User: How can a small helical binder cover a surface where oily side chains lie among acidic and polar groups, while replacing the hydrogen bonds those groups make with water? The target is a probable acetyltransferase from Parvibaculaceae.

Target sequence: MFRAHINQNLCFLMVDATDTPIGFAICGVLDRALHLYELAIVPEHGGKGLGKALIEKVCAESKLRGLDAVTLSTFTDVAWNGPFYERVGFHSLDDDELSPGLHLVKNHEADIGLTHRCIMRREIK

Starting minibinder: RKYPYLTSEQIEKILKIHRENLIRQFGEAGFSNEEEVLERIDKYEALDEGILIKALKSLFKKQKSQ

Expert: It has to match both shape and polarity, so each variant is compared with the baseline, the best design so far. All structures and outcomes here are computed, and none is measured.

User: What does R1M do?

Expert: R1M is predicted to be neutral. The binder's Arg1, in the opening loop, has no stable contact, and methionine only grazes target Ala4 and His5.

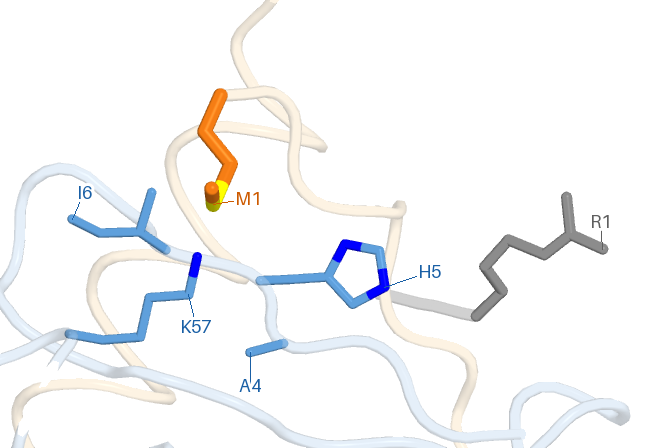
R1M near target Ala4 and His5, with the old side chain gray, the new one orange and target residues blue. Only one of the repeated predictions is pictured each time, with dashes for its possible hydrogen bonds; the text follows the consensus of the predictions, so the two can differ.

User: And I51R, in helix 3?

Expert: I51R is far inferior by the score. Binder Ile51 rests against target Tyr37, and a charge may spoil that fit, but the variant has no reliable pose to confirm this.

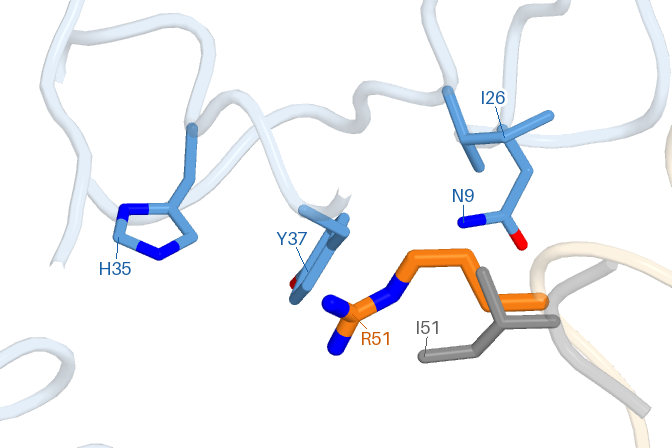
I51R overlaid on the earlier pose, near target Ile26 and Tyr37.

User: What about Q10D+K62E?

Expert: The pair is predicted to be strongly deleterious. Binder Gln10 hydrogen-bonds to the backbone of target Asp19 and touches Pro21, while binder Lys62 meets target Phe2. The acidic variant cannot be placed confidently, and neither change can be blamed alone.

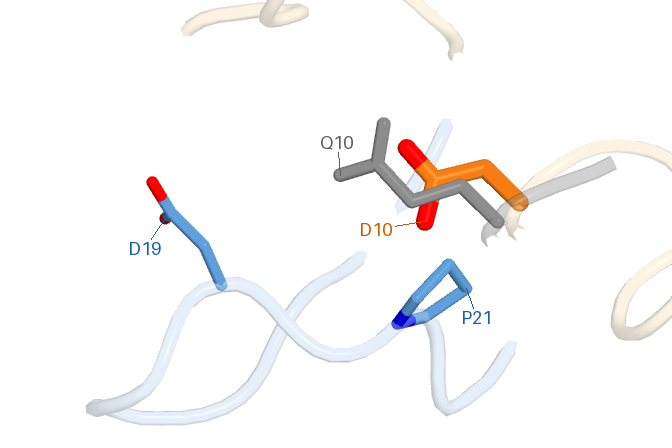
Q10D beside target Asp19 and Pro21.

User: How does A29M fare?

Expert: It is inferior by the score. Binder Ala29, in helix 1, sits against target Phe75. Methionine may be too bulky there, though its pose is uncertain.

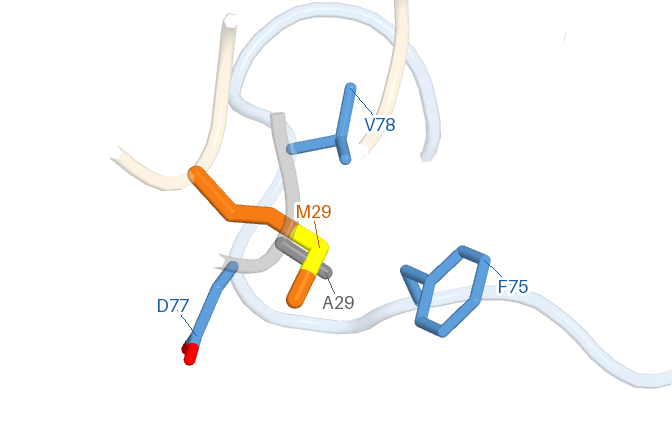
A29M with target Phe75, Asp77 and Val78.

User: And R24K+R40L?

Expert: Together they are predicted to be neutral. Binder position 24 loses only glancing contacts. In helix 2, Leu40 trades arginine's hydrogen bond to the target's Gly113 backbone for packing against Ile112 and Leu114, possibly an even exchange.

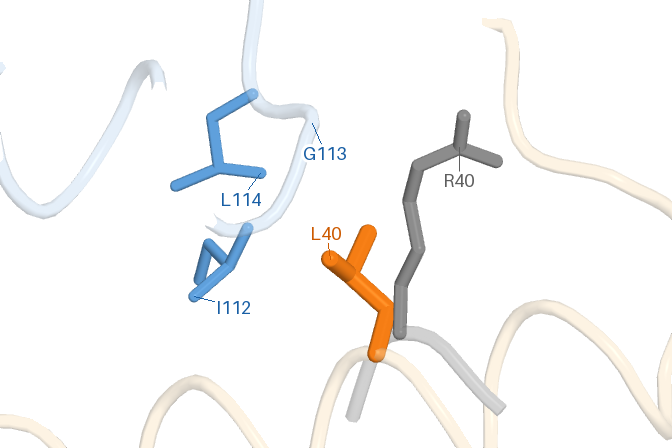
R40L beside target Ile112, Gly113 and Leu114.

User: What happens with D48E?

Expert: D48E is about level by the score. This binder loop residue gives up a hydrogen bond to target His108 and merely brushes Tyr37, suggesting that the bond is dispensable.

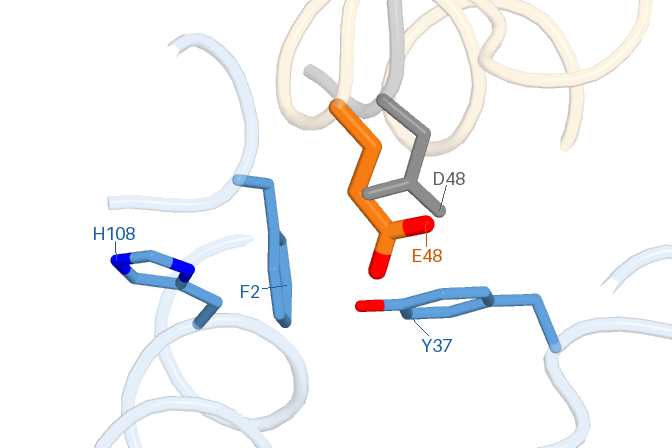
D48E near target Tyr37 and His108.

User: What about F60L?

Expert: F60L is predicted to be beneficial and joins the baseline. Neither side chain at this helix 3 position steadily touches the target. The pose shifts, however, and binder Phe31 gains contact with target Leu114, so the effect is probably indirect.

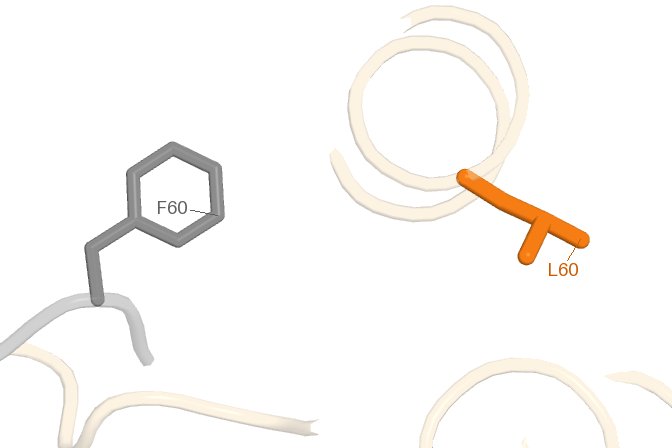
F60L, with no target residue close enough to draw.

User: And F26Y, in helix 1?

Expert: By the score, F26Y is inferior. Binder Phe26 lies against target Phe75 and Leu114. Tyrosine keeps only Leu114, which binder Phe31 no longer reaches. The added hydroxyl may suit this nonpolar patch poorly.

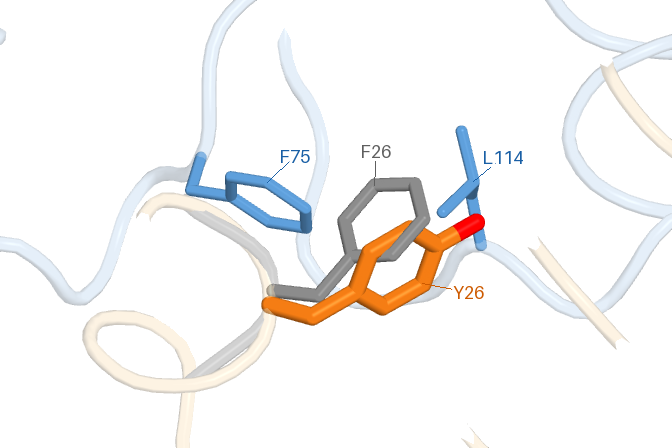
F26Y with target Phe75 and Leu114.

User: What does I51R do on this baseline?

Expert: Here I51R is superior by the score and is carried forward. In the shifted pose, binder Ile51 has no stable contact to lose, while arginine hydrogen-bonds to target Asn9 and Tyr37. The different setting plausibly explains the reversal.

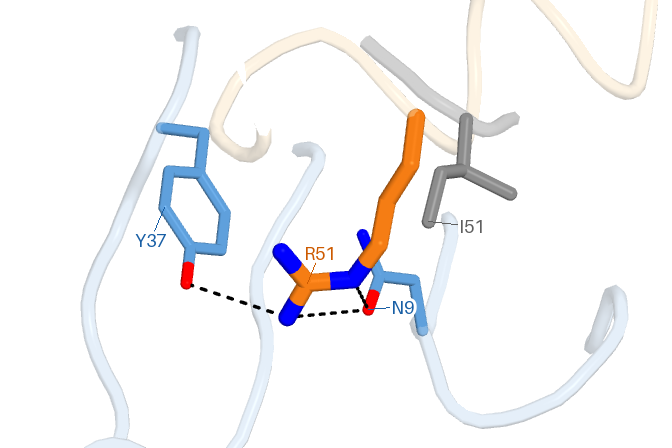
I51R beside target Asn9 and Tyr37.

User: How about P4R+F26A?

Expert: This variant is predicted to be strongly deleterious, and its pose is unreliable. Binder Pro4, in a loop, has no lasting contact, whereas F26A removes the ring lying against target Phe75 and Leu114. That loss is a plausible cause, but it is not isolated.

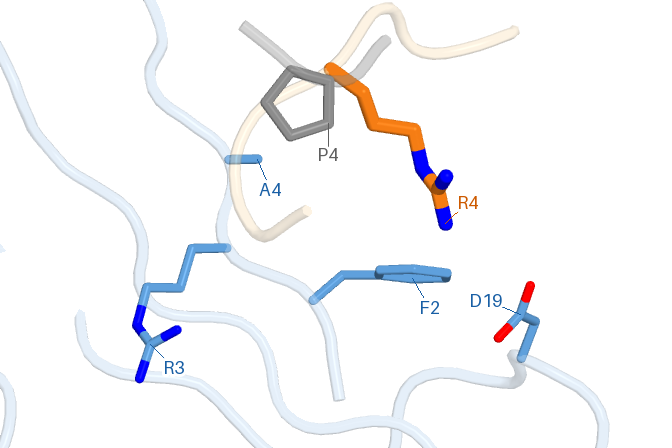
P4R overlaid on the earlier pose, near target Phe2, Arg3 and Ala4.

User: And K54R+K62F?

Expert: The pair is superior by the score, and both enter the baseline. Neither helix 3 position holds a target contact before or after, so the cause is unclear. Elsewhere, binder Arg24 and Leu52 gain packing against target Pro43 and Leu10 respectively, and binder Arg40 bonds to the target's Ile112 backbone.

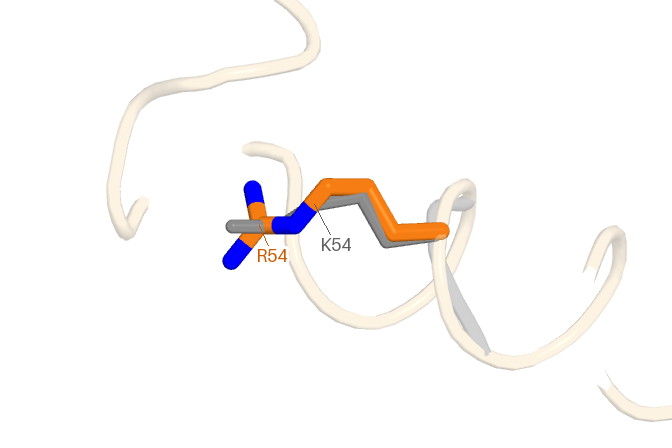
K54R, with no target residue within drawing range.

User: What comes of I14V+A29M?

Expert: It is far inferior by the score. In helix 1, the shorter Val14 keeps target Pro21 and Phe24 but loses Leu13, while Met29 touches target Asp77 as well as Phe75. Binder Phe31 loses target Phe75 and Leu114. Either change could contribute.

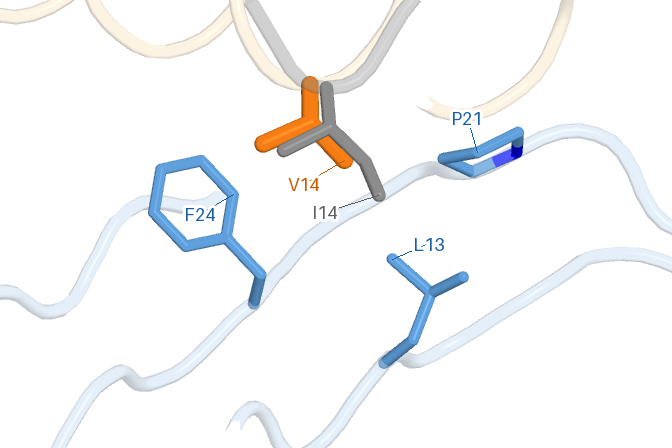
I14V with target Leu13, Pro21 and Phe24.

User: And L59V, in helix 3?

Expert: L59V is predicted to be strongly deleterious. Neither residue steadily touches the target, yet binder Asn21, Glu28 and Phe31 lose contacts. Valine favors helices less than leucine and might disturb the fold, but local contacts offer no explanation.

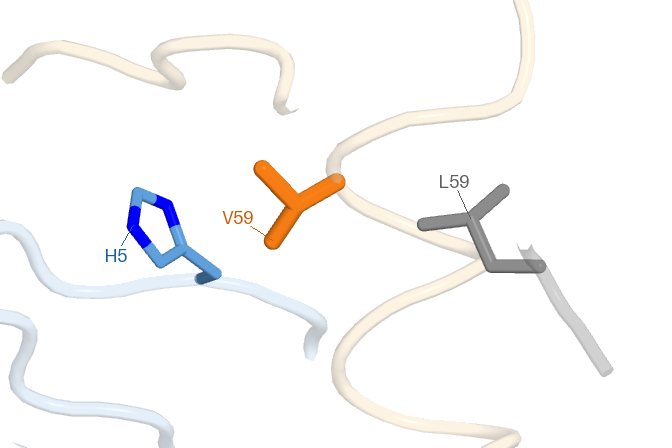
L59V near target His5, with the old binder overlaid on the new pose.

User: What does A29M do alone now?

Expert: It is far inferior by the score. Methionine extends beyond target Phe75 to Asp77 and Val78, while binder Phe31 loses Phe75 and binder Asn21 loses its bond to the target's Leu39 backbone. The extra bulk appears to displace other contacts.

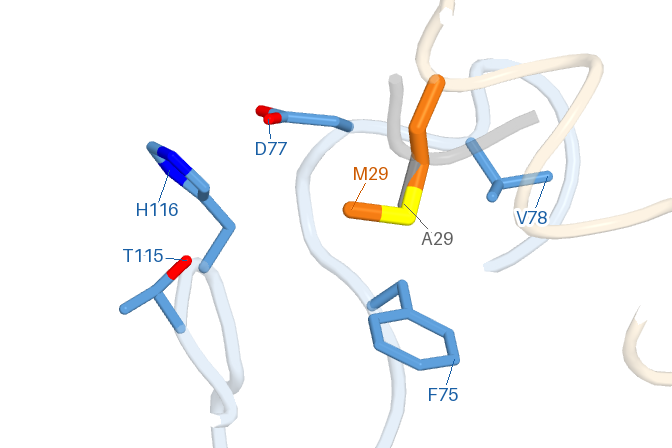
A29M among target Phe75, Asp77 and Val78.

User: And R1M on this baseline?

Expert: R1M is predicted to be neutral. Neither residue engages the target steadily, though binder Leu52 loses target Leu10.

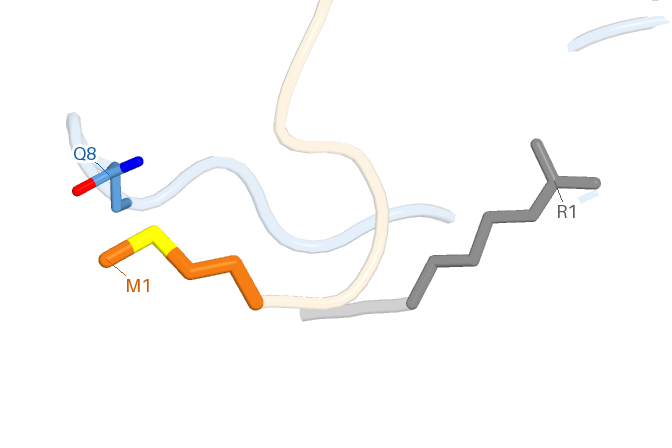
R1M near target Gln8, with the old binder overlaid on the new pose.

User: How does H18F fare?

Expert: The score makes H18F far inferior. In helix 1, both rings lie against target Phe24 and Glu38, but only histidine can hydrogen-bond to that carboxylate. Binder Gln25 gains a bond to Glu38, apparently without compensating, and binder Arg24 and Leu52 lose contacts.

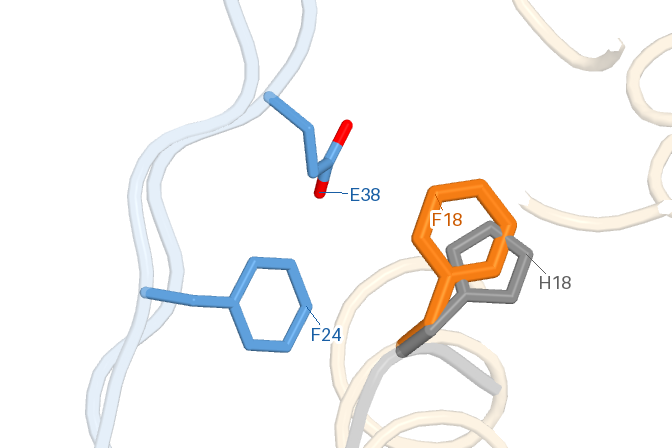
H18F beside target Phe24 and Glu38.

User: What about A55R?

Expert: A55R leaves the score about unchanged. Binder Ala55, in helix 3, only skims target Ile6, and arginine finds no stable partner.

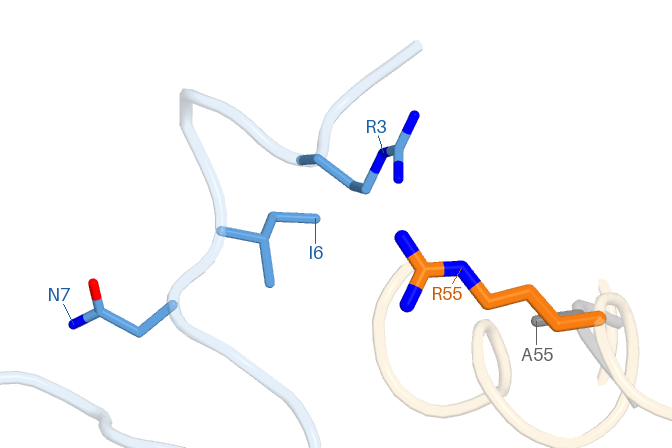
A55R near target Arg3, Ile6 and Asn7.

User: And S58N?

Expert: It is predicted to be neutral, consistent with neither side chain steadily contacting the target from this part of helix 3.

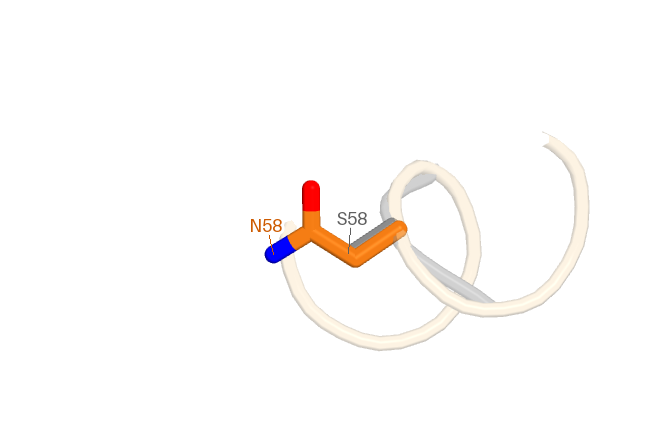
S58N, with no target residue near enough to show.

User: Which design is best overall?

Expert: The one carrying I51R+K54R+F60L+K62F, which is far superior to the start by the score and has a confidently predicted interface.

Final sequence: RKYPYLTSEQIEKILKIHRENLIRQFGEAGFSNEEEVLERIDKYEALDEGRLIRALKSLLKFQKSQ

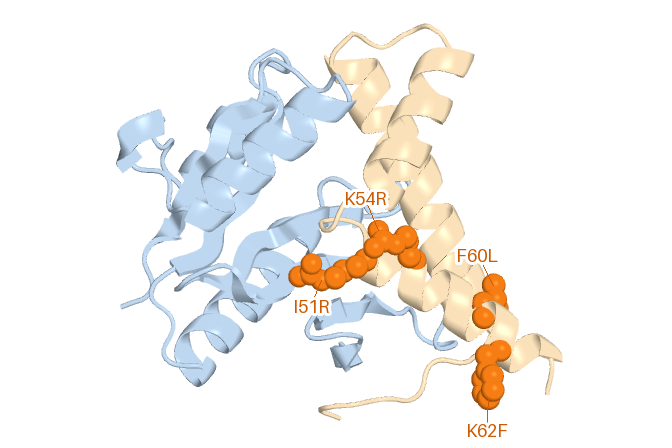
The final complex, with the target pale blue, the binder pale orange and the changed side chains as orange spheres.

User: What does this target want from a binder?

Expert: The predictions favor an interface built mainly on helix 1, with nonpolar and polar groups each meeting their own kind. The binder's aliphatic Ile14 and Ile17 cover target Pro21 and Phe24, and its His18 and Asn21 supply hydrogen bonds to target Glu38. Binder Phe26 and Phe31 lay plain aromatic rings against target Phe75 and Leu114, with a small Ala29 alongside. Further along, binder Lys43, Tyr44 and Leu47 cover target Ile112, binder Glu49 bonds to target His108, and the binder's nonpolar Leu52 and Ile53 meet target Ile26.

In helix 3, the predictions favor Leu59, Leu60 and the pair of Arg54 and Phe62, with Arg51 helping only once Leu60 is present. None of these has a steady target contact in the final model, so their roles may be indirect. The changes to avoid are methionine at 29, tyrosine at 26, phenylalanine at 18 and valine at 59, along with the pairs Q10D+K62E and P4R+F26A.